Researcher: The target is a PerC family transcriptional regulator from Kluyvera, possibly just one domain of it: MSAEINALIVLAQLNETKGFYRRALRLWREISTHFDADKAQCRLASEKIDNCSLHLRIKSPHDAPAGNDKKQHVERDKLKIQQLLKQGYSIKEVQHMTGRSSAFIYKYNPRSKPIH

The starting binder is a nanobody, numbered sequentially along its chain: EVQLQASGGGLVQAGGSLRLSCAASGSFSRINFMAWYRQSPGKERELVAKSGDGKTSYADSVKGRFTISNDAAKNTVDLQMNSLKPEDTAVYYCNAFVSVRRGYVTSYTDVWGQGTQVTVSS

Backbone model:
């Protein structure tokens, strides 16, 4: 029982590392609803579902540039960064999701005043 | 804050049916999953059924007799309990795992409703 869940977690994490976010998402959803998953495993799975889902929304065929084109996509990345920060993601999470430096992210941070 | 309100318990004869309902209210961004637990006197609280992301799971002791269903528009989860047995007598608790987004932070929290008594007479 617990060995099955641990194996699913390892597989989901492996797929995330390889960038296979659709596969990882399916595995995390299976983990989150698995009868034998404990509360910590469910929390982990819920967090990972949100992360994988975000990666899938950003990584669309229209927005998937060649590696040489990162500079040419500044406007696209600016909008994504602003959207992610407004959604409450941390600077570190945004760096991971966009591949942009913290300096770049701070430059386009939509936060000029605290909300609440 | 997030609150869960459970209803639908009561007394029923063995072989009968009951439908429990649980409604979530308050400030939350998303309900990740909802579940029903139960606790009989002298025993630990146990998971009965869980629903989330279009999937369901059940304890072996209730498979085929109980059905969990949700209505995302109403933020409710129901437990249809058929072919009830005296062994199903317990206090039933609704549970939700929710995310709350405040500004740039998402937090995840486990929320419990008050129990509702189900008693199955022989």
């Amino acid at each position: 029982m617990s060995a099955e869940i641990n194996a699913l977690i390892v597989l989901a994490q492996l797929n995330e590392t390889k960038g296979f976010y659709r596969r990882a998402l399916r595995l995390w959803r299976e983990i989150s609803t698995h009868f034998d998953a404990d509360k910590a495993q469910c929390r982990l799975a819920s967090e990972k579902i949100d992360n994988c889902s975000l990666h899938l929304r950003i990584k669309s065929p229209h927005d998937a540039p060649a590696g040489n084109d990162k500079k040419q996509h500044v406007e696209r990345d600016k909008l994504k960064i602003q959207q992610l920060l407004k959604q409450g993601y941390s600077i570190k999470e945004v760096q991971h999701m966009t591949g942009r430096s913290s300096a770049f992210i701070y430059k386009y941070n939509p936060r000029s005043k605290p909300i609440h | 804050e997030v609150q869960l309100q459970a209803s639908g318990g009561g007394l029923v004869q063995a072989g009968g049916s009951l439908r429990l309902s649980c409604a979530a209210s308050g400030s939350f961004s998303r309900i990740n999953f909802m579940a029903w637990y139960r606790q009989s006197p002298g025993k630990e609280r146990e998971l009965v059924a869980k629903s989330g992301d279009g999937k369901t799971s059940y304890a072996d002791s209730v498979k085929g007799r109980f059905t969990i269903s949700n209505d995302a528009a109403k933020n409710t989860v129901d437990l249809q309990m058929n072919s009830l047995k005296p062994e199903d007598t317990a206090v039933y608790y609704c549970n939700a795992f929710v995310s709350v987004r405040r500004g740039y932070v998402t937090s995840y929290t486990d929320v419990w409703g008050q129990g509702t008594q189900v008693t199955v007479s022989s």

Modeller: Every structure and outcome here is a prediction, and none rests on measured binding.

Researcher: The first variant makes R101S, Y104R and Y108D in the binder's CDR3. Arg101 grazes target Gln87 to Tyr89, and Tyr104 rests on target Lys86. Tyr108 lies against target Ser46 and Glu47 and hydrogen-bonds to Asp50.

Modeller: It ranks lower than the start, which remains the baseline. No reliable pose emerges. An aspartate beside the target's acidic Glu47 and Asp50 may be repelled, though any of the swaps could contribute.

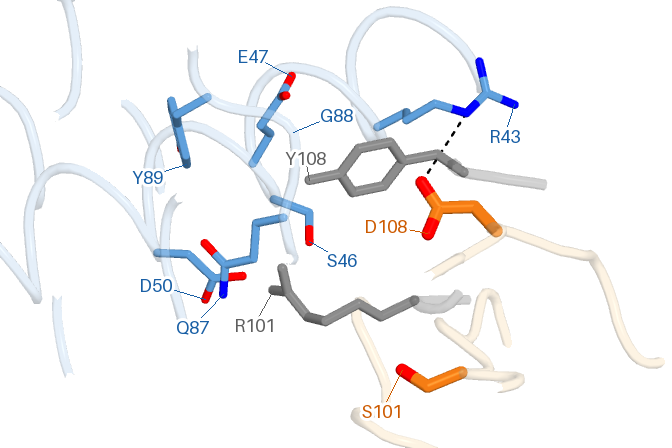
Y108D and R101S near target Glu47, Asp50 and Tyr89, with old side chains gray, new ones orange and target residues blue. These views use one predicted model apiece and draw its polar contacts as dashes; the description keeps to bonds found in a majority of the models.

Researcher: What about K50G, Y104Q and Y108H? Lys50, in CDR2, touches target Thr33 and hydrogen-bonds to the backbone of Ser32 and His34.

Modeller: Predicted binding is reduced, and the placement is uncertain. Glycine cannot reach those backbone groups and histidine is shorter than tyrosine, so either loss might matter.

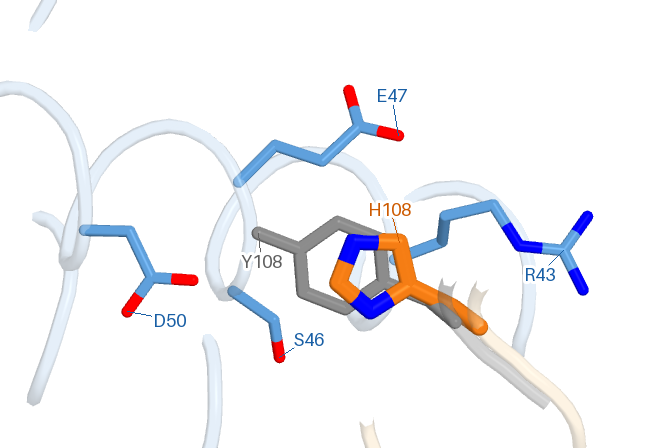
Y108H, laid onto the baseline pose, near target Ser46, Glu47 and Asp50.

Researcher: And Y104W alone, replacing the ring against target Lys86?

Modeller: The rank is about the same, so the baseline stays. Tryptophan spreads over target Leu85, Lys86, Gly88, Pro110 and Arg111, but the wider contact brings no evident benefit.

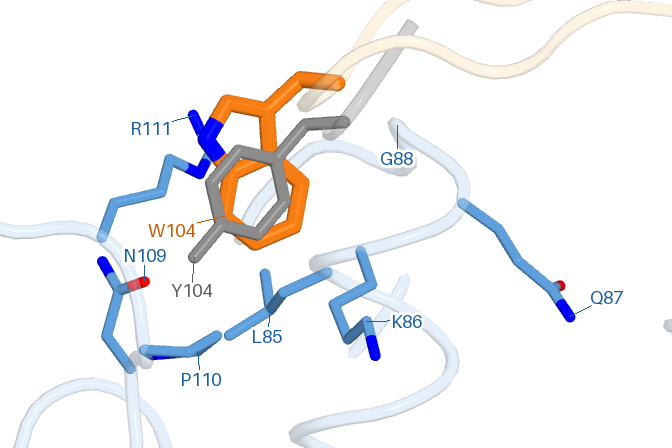
Y104W with target Leu85, Lys86, Gly88, Pro110 and Arg111.

Researcher: Next come S57P, R101S and D110S. Ser57, in CDR2, hydrogen-bonds to the backbone of target Thr33 and touches Phe35. Asp110, in CDR3, forms a salt bridge with target Lys39.

Modeller: This is a poorer predicted binder, without a dependable pose. Serine gives up the charge pairing with Lys39, and proline could distort the binder's strand. Their effects can't be separated.

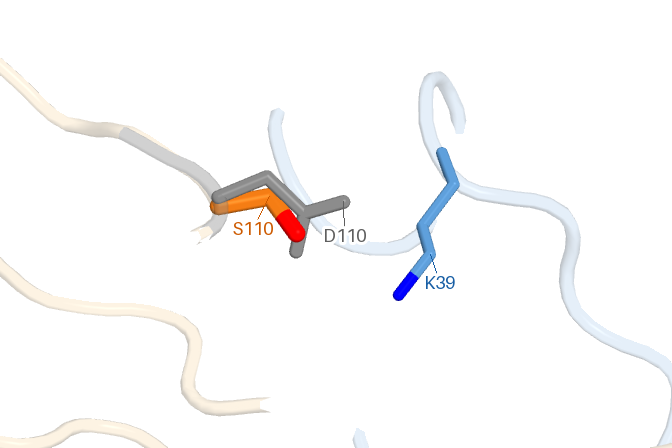
D110S, laid onto the baseline pose, beside target Lys39.

Researcher: What does K55P do? Lys55 sits in CDR2, against target Thr33.

Modeller: Predicted affinity rises sharply, and this becomes the baseline. Pro55 nestles against target Glu30, while its backbone hydrogen-bonds to Thr33. Proline restricts the backbone, so it probably holds the turn in a shape that suits the end of this target helix.

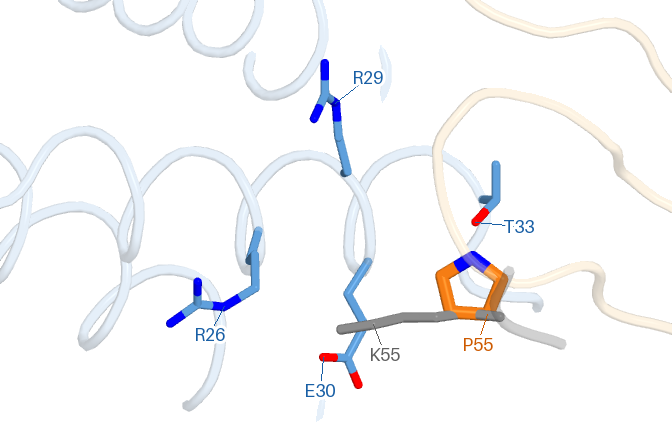
K55P with target Arg29, Glu30 and Thr33.

Researcher: Now K50L, on the Pro55 design. Here Lys50 touches target Thr33 and hydrogen-bonds to the backbone of His34.

Modeller: It ranks far lower, with no convincing docking arrangement. This swap stands alone, so the lysine matters. Its amine can donate hydrogen bonds to backbone carbonyls, which leucine would probably leave unsatisfied.

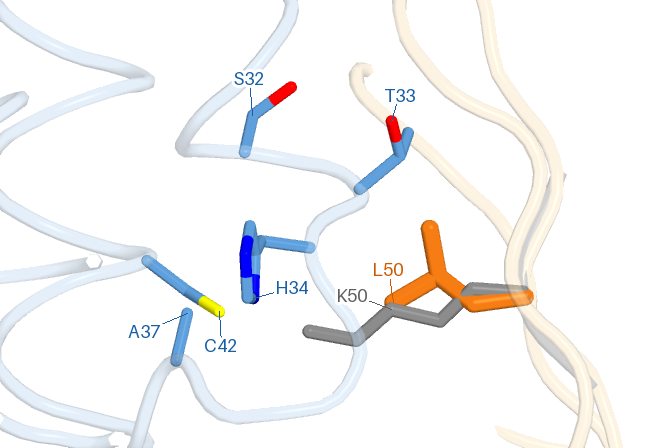
K50L, laid onto the baseline pose, near target Ser32, Thr33 and His34.

Researcher: How about G54I with Y108R? Gly54, in CDR2, skims target Arg29, Glu30 and Thr33. Tyr108 covers target Arg43, Ser46 and Glu47, with hydrogen bonds to Asp50 and, through its backbone, Arg43.

Modeller: Predicted binding is greatly reduced, and the pose is unresolved. Arginine might seem suited to the acidic residues, but it sacrifices the ring and sits near target Arg43. Isoleucine could equally strain the turn.

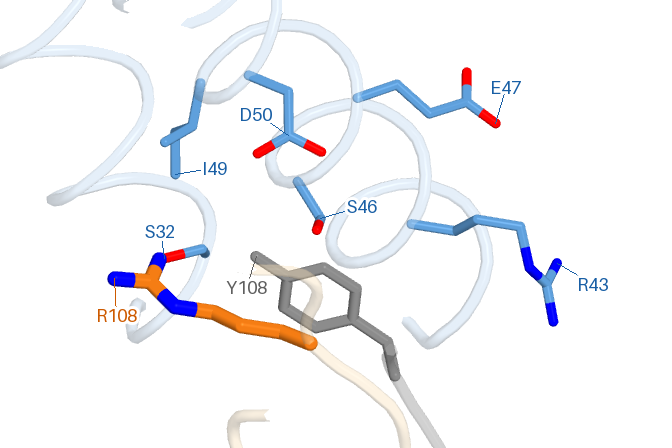
Y108R with target Arg43, Ser46, Glu47 and Asp50.

Researcher: Take P55D and S57M. Pro55 meets target Glu30 and Thr33, and Ser57 meets Thr33 and Phe35.

Modeller: The pair ranks far below the baseline and has no trustworthy pose. Aspartate loosens the turn and brings negative charge toward Glu30, while methionine may be too long for the serine's space.

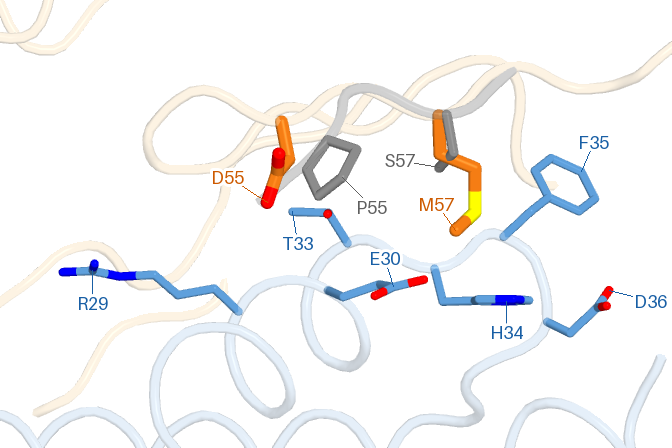
P55D and S57M, laid onto the baseline pose, near target Glu30, Thr33 and Phe35.

Researcher: And N32S with D110W? Asn32, in CDR1, touches target Ser46, and Asp110 pairs with target Lys39.

Modeller: Predicted affinity falls steeply. There is no firm pose to inspect, but trading a salt bridge for a bulky neutral ring is a plausible cause. The shorter serine may add to it.

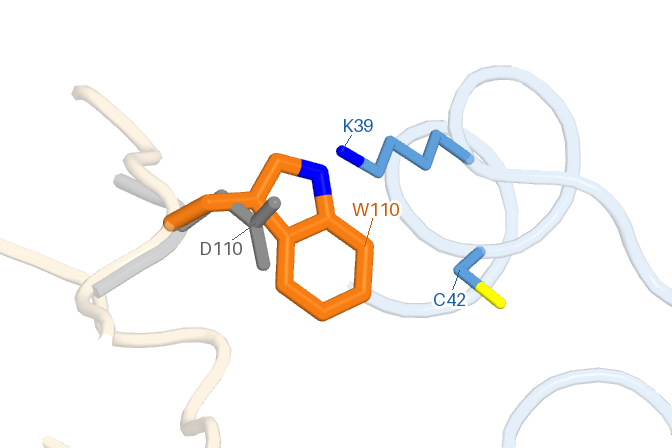
D110W, laid onto the baseline pose, near target Lys39 and Cys42.

Researcher: Then R30L, F33W and S99Y. In CDR1, Arg30 forms a salt bridge with target Asp50, and Phe33 presses on target Cys42. Ser99, in CDR3, has no consistent contact.

Modeller: That makes a much poorer predicted binder, with no settled position on the target. Leucine cannot pair with Asp50, and the larger rings may crowd the interface.

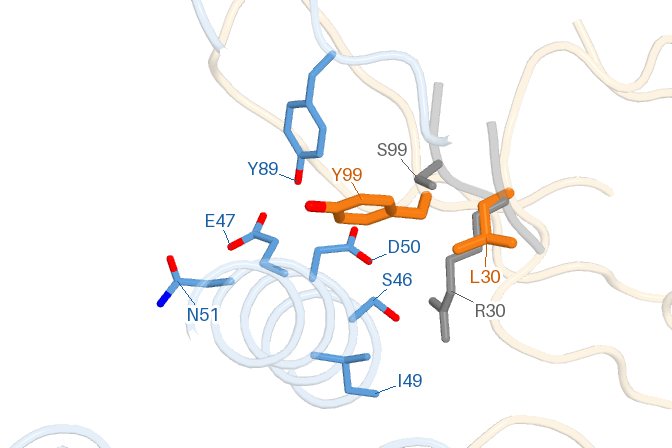
R30L and S99Y, laid onto the baseline pose, near target Ser46, Asp50 and Tyr89.

Researcher: What of S57A with R101S? Ser57 still bonds to target Thr33. In this baseline, Arg101 lies on target Gly88 and Tyr89 and forms a salt bridge with Glu93.

Modeller: Predicted binding is essentially unchanged, and neither swap is kept. Ala57 retains the Phe35 contact without the hydrogen bond, Ser101 has no lasting contact, and binder Phe97 picks up target Cys42. Both lost polar interactions appear dispensable, which suggests that R101S was not the main trouble in earlier combinations.

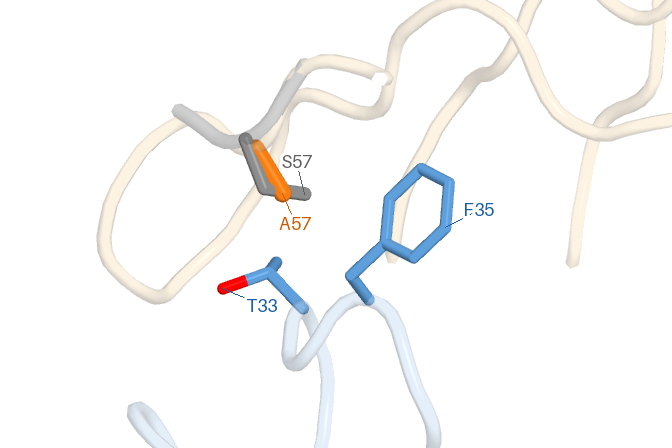
S57A near target Thr33 and Phe35, with the old binder laid onto the new pose.

Researcher: Consider K50S, R101K and Y108N. The old residues reach target His34, Glu93 and Asp50, respectively.

Modeller: The variant ranks much lower and cannot be placed with confidence. Since position 101 seems tolerant, the likelier causes are losing Lys50's reach or Tyr108's ring.

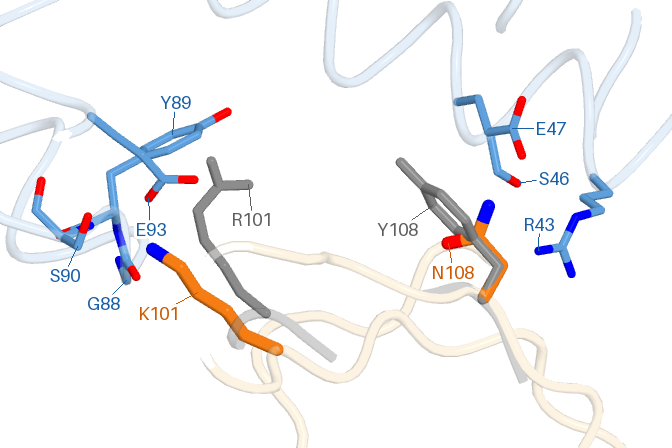
Y108N and R101K, laid onto the baseline pose, near target Ser46, Glu47, Tyr89 and Glu93.

Researcher: What about P55Y, T56S and Y104G? Pro55 sits against target Glu30, its neighbour Thr56 has no stable contact, and Tyr104 now only brushes target Lys92 and Glu93.

Modeller: Predicted affinity falls. Tyr55 lies across target Arg29, Glu30 and Thr33, but the backbone hydrogen bond from this position is gone. Ser56 and Gly104 make no regular contact, and Ser57 gains a bond to the backbone of target Phe35. Proline's shape may matter more than contact area, though the swap isn't isolated.

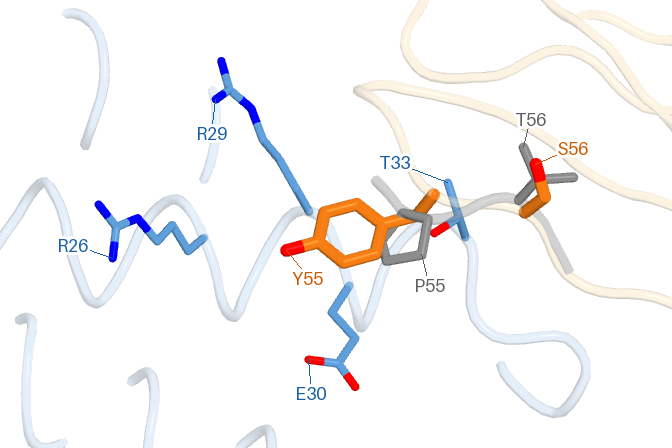
P55Y and T56S with target Arg29, Glu30 and Thr33.

Researcher: And G52L with Y104R? Gly52, in CDR2, lies just within reach of target Thr33, and Tyr104 is at the fringe.

Modeller: Predicted binding is strongly reduced. Leu52 pushes against target Arg29 and Thr33, while Arg104 finds no steady partner. Binder Asp53 trades its packing on Arg29 for a backbone hydrogen bond. Pro55 now packs against Thr33 but loses both that hydrogen bond to Thr33 and its Glu30 contact. The leucine probably wedges the turn out of position.

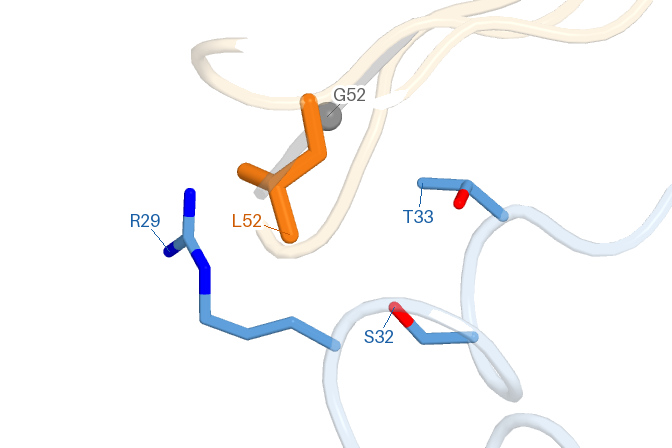
G52L near target Arg29, Ser32 and Thr33, with the old binder laid onto the new pose.

Researcher: Next are D53S and Y104D. Asp53 leans on target Arg29, and Tyr104 grazes target Lys92 and Glu93.

Modeller: It ranks about level, leaving the baseline in place. Ser53 still touches Arg29, Asp104 has no persistent contact, and Ser57 adds a bond to the backbone of target Phe35. Negative charge at 53 seems unnecessary, even beside an arginine.

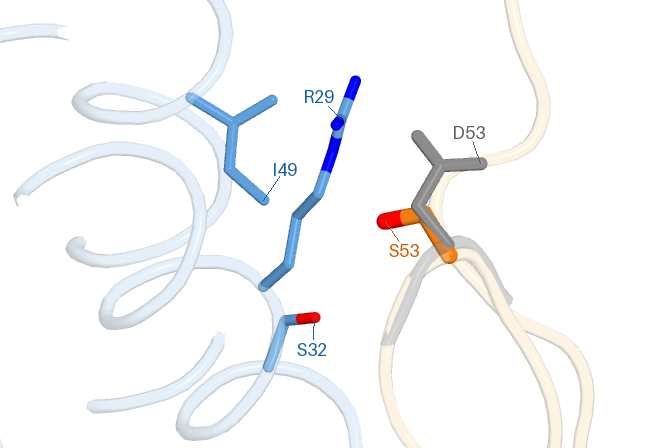
D53S with target Arg29, Ser32 and Ile49.

Researcher: How do F97L and Y104G fare? Phe97, in CDR3, rests on target Arg43 and Ser46, while Tyr104 makes only its glancing contacts.

Modeller: The variant ranks higher, and both swaps join the baseline. Leu97 only lightly touches target Cys42, Arg43 and Ser46, and Gly104 skims Gly88 and Glu93. Binder Ser29 gains a hydrogen bond to the backbone of target Gln87, and Asp53 reaches Ile49, though Pro55 leaves Glu30. Less bulk may let the binder settle differently, but neither swap can claim the credit alone.

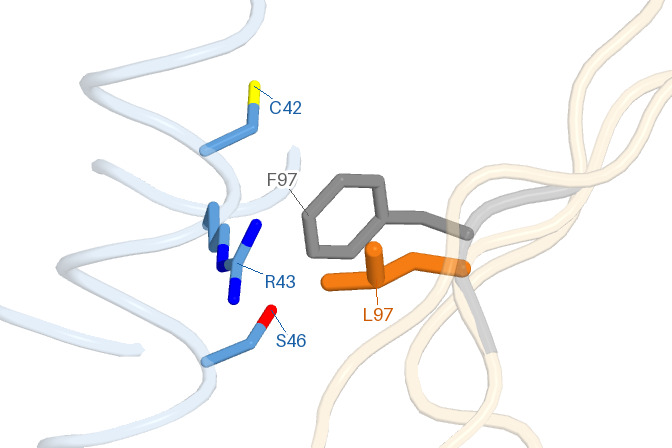
F97L with target Cys42, Arg43 and Ser46.

Researcher: On that baseline, what about F33P, V105I and S107T? Phe33 touches target Cys42, while Val105 and Ser107, in CDR3, have no steady contacts.

Modeller: Predicted binding is improved, and all three carry forward. Pro33 keeps the Cys42 contact, and Ile105 and Thr107 remain uninvolved. Binder Asn32 exchanges packing on target Ser46 for hydrogen bonds to Ser32 and Ser46. Lys50 gains one to the backbone of target Ala37, while Asp53 leaves Ile49. A compact proline may position CDR1 better, although the CDR3 swaps could act indirectly.

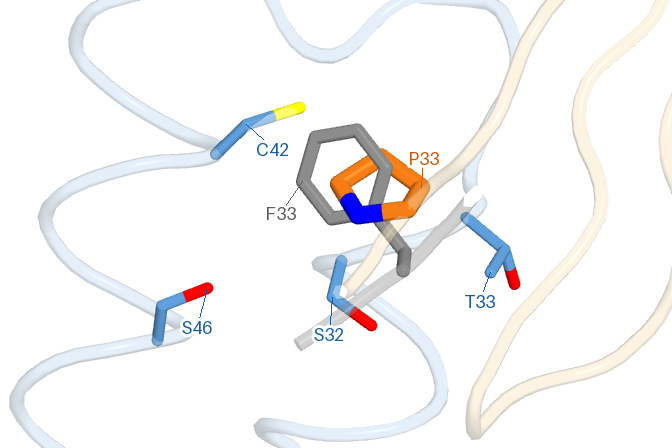
F33P with target Ser32, Thr33, Cys42 and Ser46.

Researcher: And L97F, G104Y and Y108D? Leu97 now sits on target Cys42, and Gly104 brushes target Gly88, Ser90 and Glu93. Tyr108 still covers target Arg43, Ser46 and Glu47 and bonds to Asp50.

Modeller: Predicted affinity falls a long way, and no credible pose remains. Two swaps undo an earlier gain, and the third again puts aspartate beside acidic residues, so the blame may be shared.

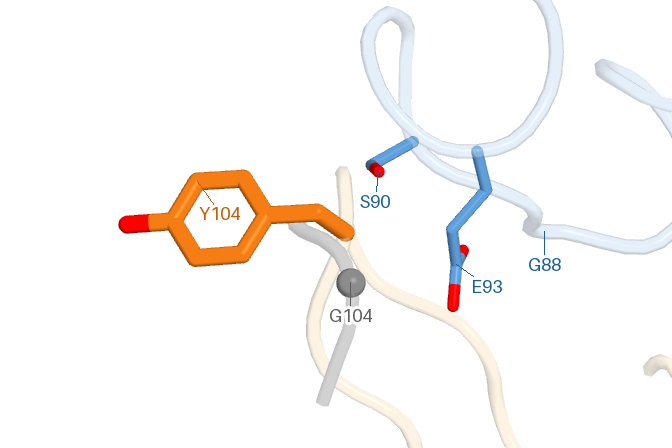
G104Y, laid onto the baseline pose, near target Gly88, Ser90 and Glu93.

Researcher: Which design is best overall?

Modeller: The one carrying F33P, K55P, F97L, Y104G, V105I and S107T. It ranks far above the start and has a confidently predicted interface: EVQLQASGGGLVQAGGSLRLSCAASGSFSRINPMAWYRQSPGKERELVAKSGDGPTSYADSVKGRFTISNDAAKNTVDLQMNSLKPEDTAVYYCNALVSVRRGGITTYTDVWGQGTQVTVSS

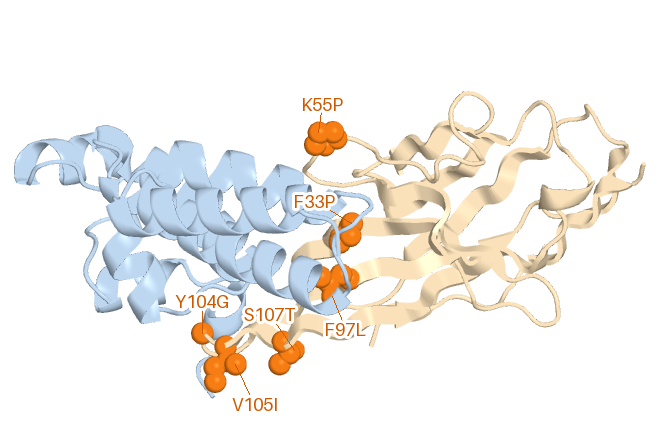
The final complex, with the target pale blue, the binder pale orange and side chains that differ from the start as orange spheres.

Researcher: So what does this target want from a binder?

Modeller: The predictions favor a compact CDR2 turn against target Arg29 to Thr33, with proline at 55 and probably glycines at 52 and 54. Lys50 should stay, donating hydrogen bonds to the backbone of target His34 and Ala37. Those two side chains, Pro55 and Lys50, have the clearest support. Binder Leu47, Ala59 and a small residue at 57 meet target Phe35.

Along the next target helix, they favor binder Asp110, Tyr37 and Asn95 around Lys39, with compact Pro33 and Leu97 against Cys42. Binder Asn32 bonds to target Ser46, while Arg30 and Tyr108 engage Asp50. Every variant replacing Arg30, Tyr108 or Asp110 ranks lower, although always alongside other swaps.

Binder positions 53, 101 and 104 look more forgiving. The predictions argue against crowding the CDR2 turn, removing the amine at 50, or putting an acid at 108, and extra contact area alone does not bring a better rank.